Engineer: What is the target, and which part of it does the binder face?

Analyst: It is dUTP diphosphatase, the enzyme that breaks down dUTP and so helps keep uracil out of DNA. The sequence here may be one domain of it. The site combines strand residues L42, A43, Y108 and V109 with loop residues D41, E45, P46, K104, H105, T106 and L110 to D113. It offers an aromatic ring at Y108, greasy patches around it, and acids at D41, E45 and D113.

Engineer: These are the two starting sequences, each numbered from its first residue.
Target: MYVYPAMNSPKLRFSKITDRATTPTKGSKLSAGYDLYSAQDLAIEPKGYSLVKTDIRVAVPHGHYGRVAARSGLAVRHGIDVGAGVIDEDYRGNVGVVLFNHDKHTFYVLQGDRIAQLICEKISYPELEEDPELDIEETERGSAGFGSTGVRQKK
Starting binder, 89 residues: HSDDDQEFIDEFVDKFEESIEGLPDETLEFLVEYLKPRDDSFDYGQYFKDGSGDDDDDDDDDDDDFIDKFLNRLILALLRLLRRRRRRR

This is the structural model for those sequences.
Amino acid sequence: MYVYPAMNSPKLRFSKITDRATTPTKGSKLSAGYDLYSAQDLAIEPKGYSLVKTDIRVAVPHGHYGRVAARSGLAVRHGIDVGAGVIDEDYRGNVGVVLFNHDKHTFYVLQGDRIAQLICEKISYPELEEDPELDIEETERGSAGFGSTGVRQKK
Amino acid sequence: HSDDDQEFIDEFVDKFEESIEGLPDETLEFLVEYLKPRDDSFDYGQYFKDGSGDDDDDDDDDDDDFIDKFLNRLILALLRLLRRRRRRR
């Protein structure tokens, strides 16, 4: 048992800014992220969007960033998309979730609703290096992207 | 003025929440659907136009925004009550 290697098991620390906040939860120990909950009651008009506050602060563990990601149930059943959100490890503000309503119906959010998940992803912090000799021929892919391999995988 | 309007809405919503406490779930669900704004398949502005349309848009837009916000407040109140009842089961 590696109890003191807890420094090898990163912690997602958090605090509530208001009593409207809900503690982030996981569906299981192997879930990719922690559920984020709305601290607000609001309506998002058709084809509109809103920033939804969670009223929590987080400390993303060192060597990670926090990704605010969609929950698949909202997308499938309600046409809700989550605006891409990156939470840097030194960010201490209110964690917000941008929800886009692509449906033709108003989407209603209540305090305590699960609106997104927070995934802590390991990353590297590379130094930026300009390479004027960078040549697209350095890889087989080169500049090929965006569907150039296709669904059929044929030449 | 917006401060007086907001106080009125807040007081009305409080009384509305009290008045709906005794209604059955089916009635609450009906009211949610009844109060929802019309979807994009209807242009209810066309139903309210009565002639030349050059100047209608400005005044109608302000009234529609207020009414929609007010109705959404009522819908949110209904949804809060339904949520609370589901948690008791």

Analyst: In the starting model, helix 3 of the binder makes the contacts. N72, I75, L76 and L79 lie against target Y108, while R80 and R83 pair with target D41 and D113. The structures are computed, and so is every change in binding we discuss; nothing has been measured.

Engineer: Start with I75E. Binder I75 sits on helix 3 against target Y108. Is this variant predicted to be a poorer binder than the parent?

Analyst: Yes, a much poorer one by prediction, so the parent stays. The model gives no reliable placement for E75, so there are no new contacts to read. A likely reason is that a charged acid replaces a greasy side chain against an aromatic ring.

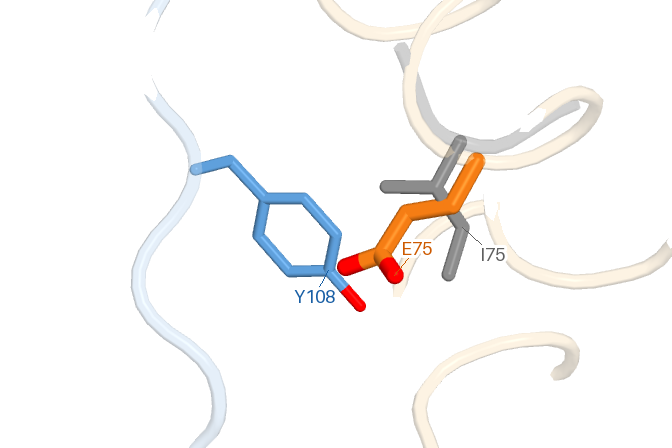
Close-up of I75E, the variant laid onto the earlier design's pose, with the old side chain gray, the new one orange and target Y108 blue. Only one of the repeated predictions is pictured each time, with dashes for its possible hydrogen bonds; the text counts only contacts that most of the models share.

Engineer: Next is D40E/L76A. D40, on helix 2, has no steady target contact; L76, on helix 3, touches target D41, L42 and Y108. Is the pair likely to hurt the interaction?

Analyst: Yes, it is predicted to hurt it badly, and the parent is kept. Again the modelled pose is too uncertain to read contacts from. Alanine's smaller side chain probably gives up greasy contact at 76, but the pair doesn't separate that from D40E.

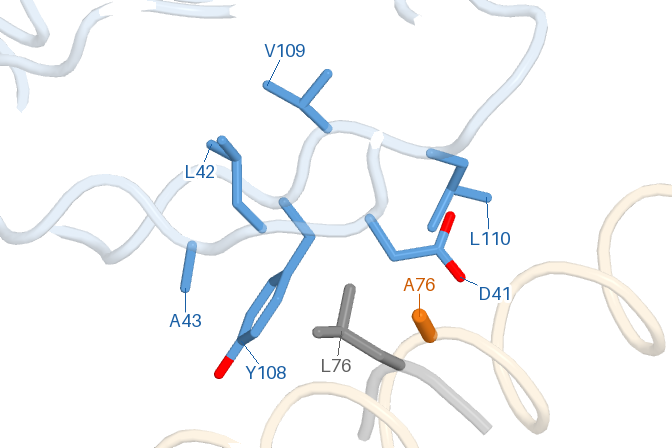
Close-up of L76A near target residues D41, L42, Y108 and L110.

Engineer: Classify D68I/R83K, both on helix 3. D68 has no steady contact, and R83 lies on target L110 and forms a salt bridge with D113.

Analyst: Affinity-enhancing, by prediction, so this design becomes the parent. K83 keeps both contacts and adds an H-bond to the backbone of target Q111, while I68 only grazes E45. The added H-bond may help, though the gain can't be assigned to either replacement.

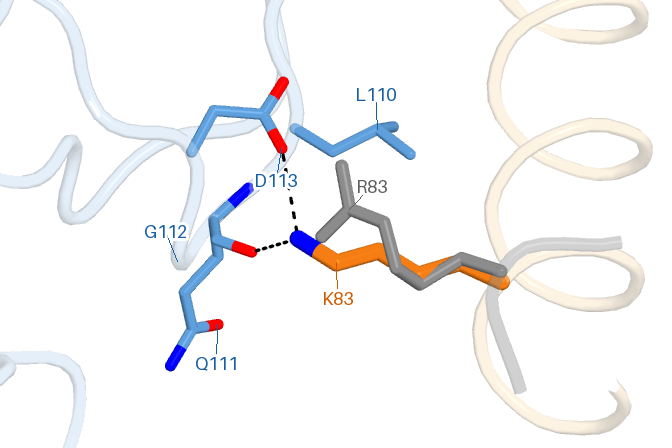
Close-up of R83K near target residues L110, Q111, G112 and D113.

Engineer: I'm tempted to drop D39A/L81M from the panel. D39, on helix 2, only brushes target K104, and L81, on helix 3, has no steady contact. Would I miss a better binder?

Analyst: Yes, keep it: it is predicted to bind better and is the new parent. A39 makes only slight contact with T106 and Y108, and M81 makes none. The change shows up nearby, where K36 now rests on Y108 and D40 H-bonds to H105 and to the backbone of T106. Those neighbors may explain the gain, but the two replacements aren't separated.

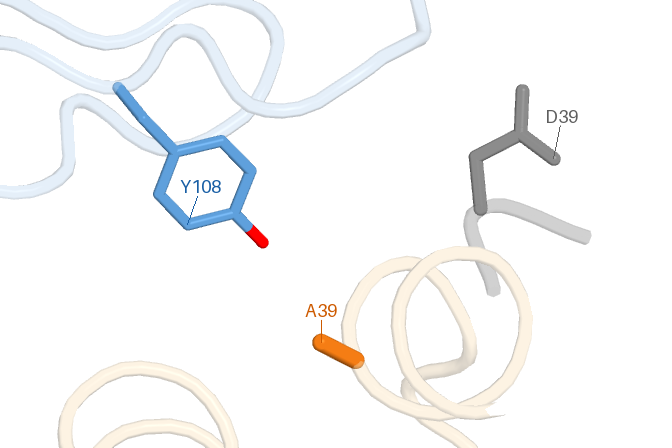
Close-up of D39A, the old binder laid onto the new pose, with target Y108.

Engineer: Now N72V/L79H, both on helix 3. N72 touches target A43 and Y108 and H-bonds to Y108; L79 touches Y108 and L110. Is this a poorer binder than the parent?

Analyst: Yes, far poorer by prediction, and the parent stands. V72 keeps only Y108, while H79 still reaches Y108 and L110. Valine's side chain can't H-bond, which may be part of the loss; the share due to L79H is unknown.

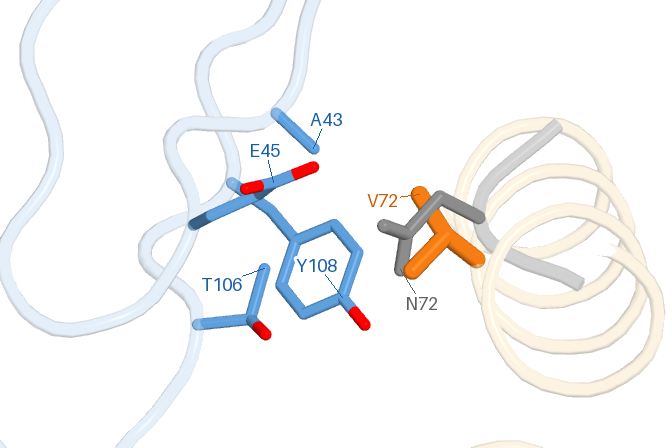
Close-up of N72V near target residues A43, E45, T106 and Y108.

Engineer: Is D43I likely to hurt the interaction? D43 is on helix 2, with no steady target contact.

Analyst: No, it is predicted to help, and it is carried forward. I43 now nestles against target E45 and P46, and nearby Y44 gains an H-bond to the backbone of K104. As a lone replacement, it accounts for the gain itself. Probably a greasy side chain suits P46, and removing an acid eases repulsion near E45.

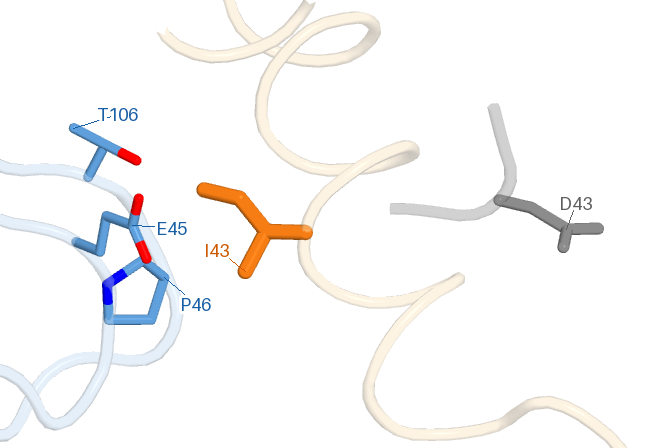
Close-up of D43I, the old binder laid onto the new pose, with target residues E45, P46 and T106.

Engineer: Classify L76Y/L79T on helix 3. L76 touches target D41, L42 and Y108; L79 touches Y108 and L110.

Analyst: Strongly affinity-reducing, by prediction, so the parent remains. The binder shifts on the target. Y76 touches Y108 and L110 but leaves D41 and L42, and T79 keeps only L110. K36 loses Y108, and D40 loses its H-bonds to T106. Likely the bulkier tyrosine, the smaller and more polar threonine, or both fit poorly here.

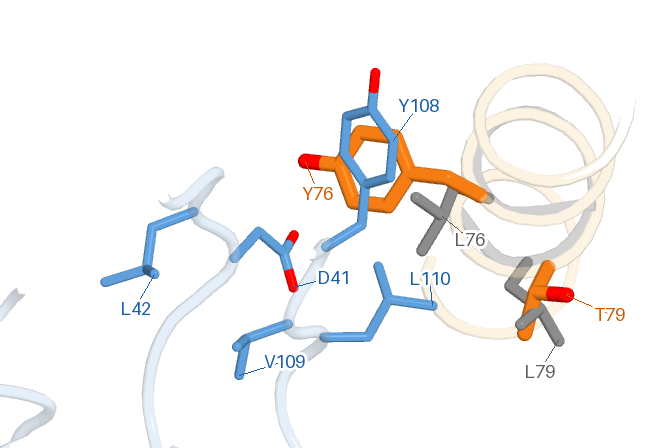
Close-up of L76Y/L79T, the old binder laid onto the new pose, with target residues D41, L42, Y108, V109 and L110.

Engineer: Should F42Y leave the panel? F42 is on helix 2 and has no steady target contact. Would dropping it cost a better binder?

Analyst: No, it is predicted to bind about the same, and the parent is unchanged. Y42 has no steady contact either, so the added hydroxyl probably has nothing on the target to meet.

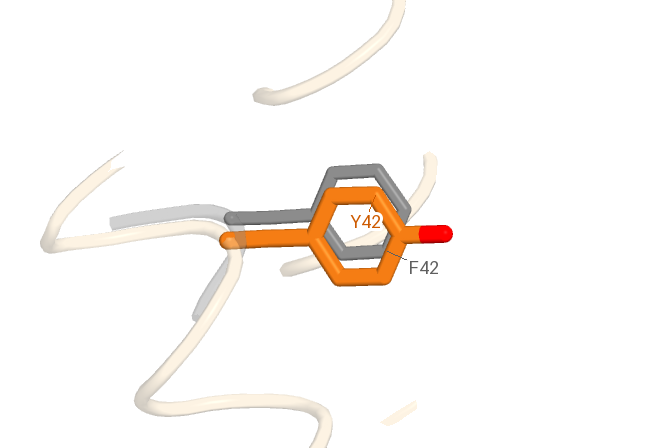
Close-up of F42Y, with no target residue close enough to be drawn.

Engineer: Take Q46R/N72H. Q46, on helix 2, has no steady contact; N72, on helix 3, touches target A43 and Y108 and H-bonds to Y108. Is the double variant a poorer binder than the parent?

Analyst: No, a better one by prediction, and it becomes the parent. R46 forms a salt bridge with target E45. H72 touches A43, T106 and Y108, and its H-bond now goes to T106. The new charge pairing and the ring's wider contact may both contribute, but this design can't divide the credit.

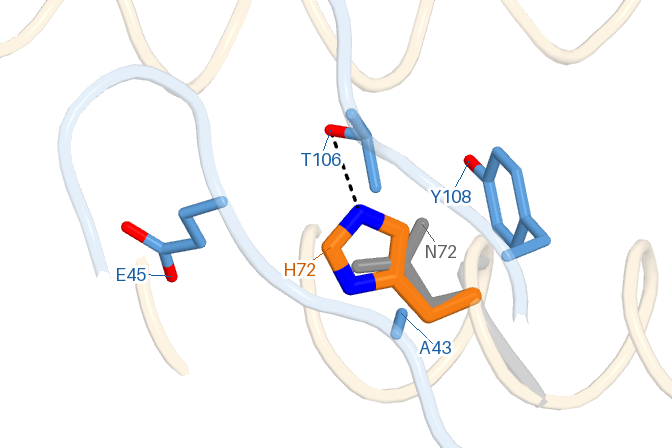
Close-up of N72H near target residues A43, E45, T106 and Y108.

Engineer: Is I75V/R86K likely to hurt the interaction? Both are on helix 3; I75 lies against target Y108, and R86 has no steady contact.

Analyst: No, binding is predicted to stay about the same, so the parent is kept. V75 still meets Y108, and K86 touches nothing steadily. Both replacements are conservative: valine is still greasy, and lysine is still positive.

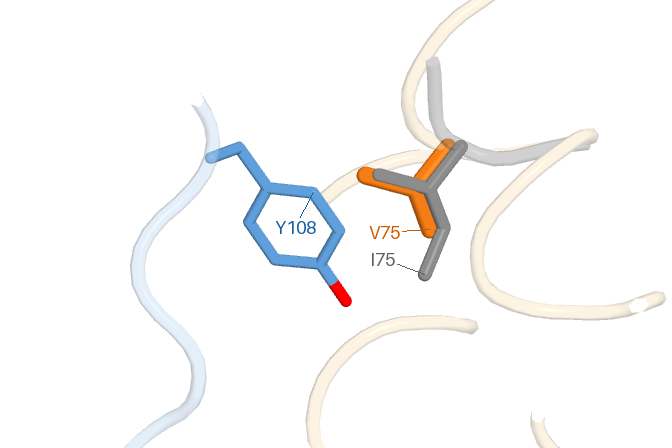
Close-up of I75V near target Y108.

Engineer: Classify K36Y/R80K. K36, on helix 2, rests on target Y108; R80, on helix 3, forms a salt bridge with D41.

Analyst: Affinity-reducing, by prediction, and the parent stays. Y36 still rests on Y108 and K80 still pairs with D41, so the contacts don't explain the drop, and neither replacement can be singled out.

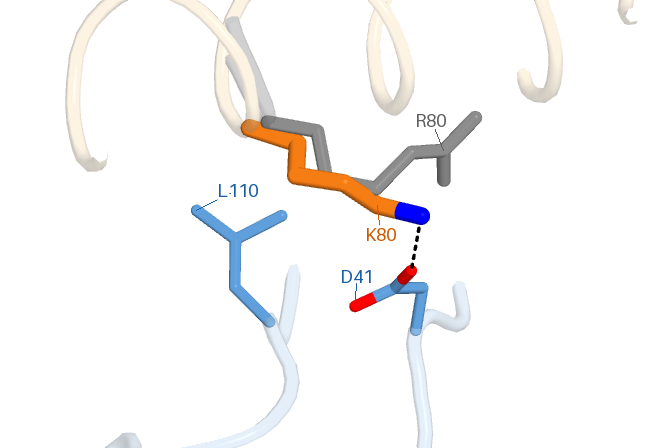
Close-up of R80K near target residues D41 and L110.

Engineer: I could drop D40Q. D40, on helix 2, H-bonds to target H105 and to T106, both its side chain and its backbone. Would I lose a better binder?

Analyst: No, drop it: predicted binding falls sharply, and the parent holds. Q40 H-bonds only to the backbone of K104, and H72 moves from T106 toward E45. Glutamine is polar but uncharged and longer, so it probably can't replace the compact acid beside H105 and T106.

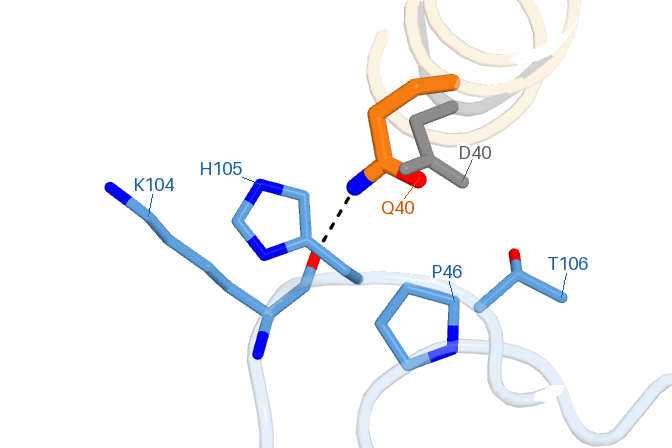
Close-up of D40Q near target residues P46, K104, H105 and T106.

Engineer: Is L79I/R80H, on helix 3, a poorer binder than the parent? L79 touches target Y108 and L110, and R80 pairs with D41.

Analyst: Yes, poorer by prediction, so the parent is retained. I79 keeps both contacts. H80 touches D41 and H-bonds to it, but the salt bridge is gone. Histidine's weaker positive charge may matter, though L79I could also contribute.

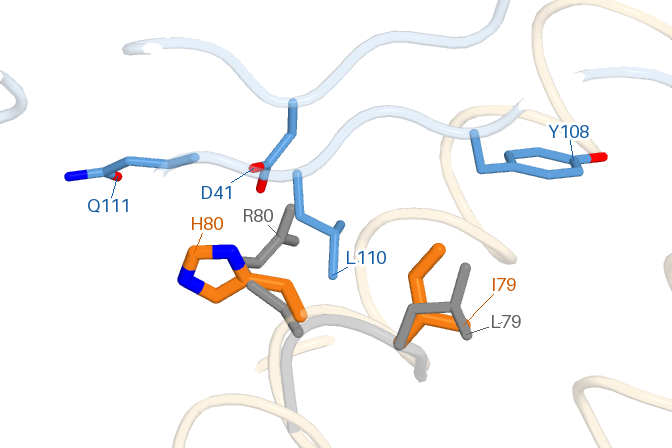
Close-up of L79I/R80H near target residues D41, Y108, L110 and Q111.

Engineer: Is K36P/I68F likely to hurt the interaction? K36, on helix 2, rests on target Y108; I68, on helix 3, only grazes E45.

Analyst: Yes, it is predicted to hurt it severely, and the parent stays. P36 hardly meets Y108, and F68 still only grazes E45. Elsewhere, I43 loses E45 and P46, and R46 loses its salt bridge with E45. Proline tends to disrupt helices, which could explain losses along helix 2, but I68F isn't ruled out.

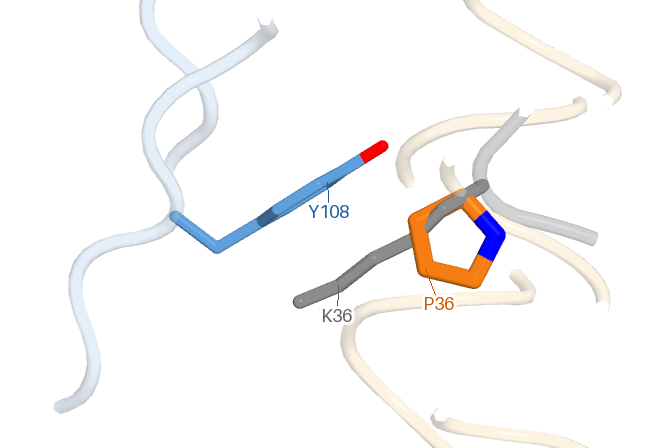
Close-up of K36P near target Y108.

Engineer: Classify R46I/I75F. R46, on helix 2, forms a salt bridge with target E45; I75, on helix 3, lies against Y108.

Analyst: Strongly affinity-reducing, by prediction; the parent is unchanged. I46 has no steady contact, and F75 still meets Y108. K36 loses Y108, D40 loses its H-bond to H105, and binder D65 now sits near E45, acid beside acid. Losing the positive charge opposite E45 is a likely factor, but phenylalanine's extra bulk may be another.

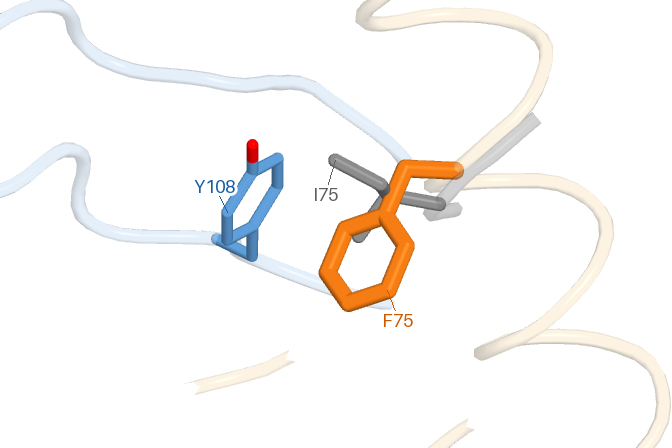
Close-up of I75F near target Y108.

Engineer: H72Q might go too. H72, on helix 3, touches target A43, T106 and Y108 and H-bonds to T106. Would dropping it miss a better binder?

Analyst: No, predicted binding drops sharply, and the parent stays. The pose shifts, Q72 has no steady contact, and D40 loses its H-bonds to H105 and the T106 backbone. Glutamine can H-bond but has no aromatic ring, so polarity alone is probably not enough here.

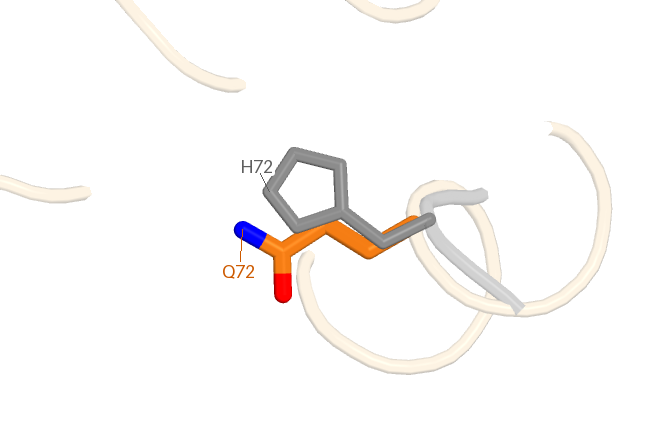
Close-up of H72Q, the old binder laid onto the new pose, with no target residue close enough to be drawn.

Engineer: Is I43S/R80Q a poorer binder than the parent? I43, on helix 2, touches target E45 and P46; R80, on helix 3, pairs with D41.

Analyst: Yes, poorer by prediction, so it isn't carried forward. S43 H-bonds to E45 and still touches P46, and Q80 H-bonds to D41. Serine offers less greasy surface and glutamine carries no charge; either could account for the loss.

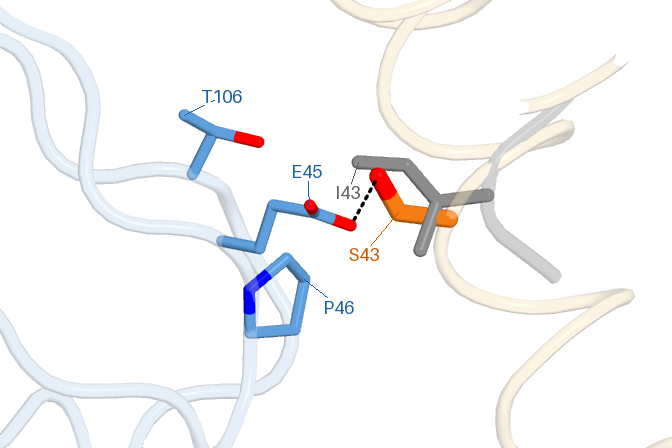
Close-up of I43S near target residues E45, P46 and T106.

Engineer: Which design is the overall best?

Analyst: The parent from Q46R/N72H. It carries D39A, D43I, Q46R, D68I, N72H, L81M and R83K, and is predicted to bind far better than the starting design.
Final binder: HSDDDQEFIDEFVDKFEESIEGLPDETLEFLVEYLKPRADSFIYGRYFKDGSGDDDDDDDDDDDDFIIKFLHRLILALLRMLKRRRRRR

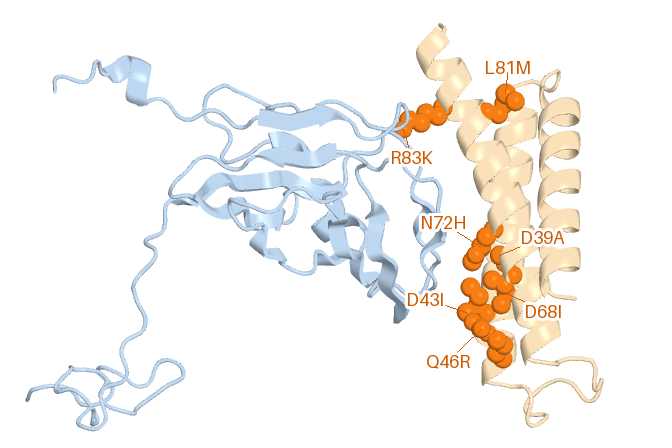
The whole final complex, target pale blue and binder pale orange, with the side chains that differ from the start as orange spheres.

Engineer: So what does this target want from a binder?

Analyst: The predictions favor a greasy core on helix 3, facing Y108. Position 75 accepts isoleucine or valine, but not glutamate. Phenylalanine there came with a large loss, though alongside R46I. Leucine is the safest choice at 76 and 79: every design that changed either was predicted to be worse, always with a second replacement present.

Beside that core, position 72 favors histidine, which reaches A43, T106 and Y108; glutamine alone in its place is very costly. On helix 2, D40 should stay aspartate to serve H105 and T106, and isoleucine at 43 suits E45 and P46.

Around the rim, positive side chains suit the target's acids: R46 for E45, R80 for D41 and K83 for D113. The evidence at 80 is less certain, because lysine, histidine and glutamine each came in a losing pair while still contacting D41. K36 is also best left alone, since both designs that changed it were predicted to lose, again in pairs.

Avoid an acid against Y108, proline at 36, and swaps that keep polarity but lose the needed shape or charge. Positions with no steady target contact, such as 42, seem to offer little to gain from conservative changes.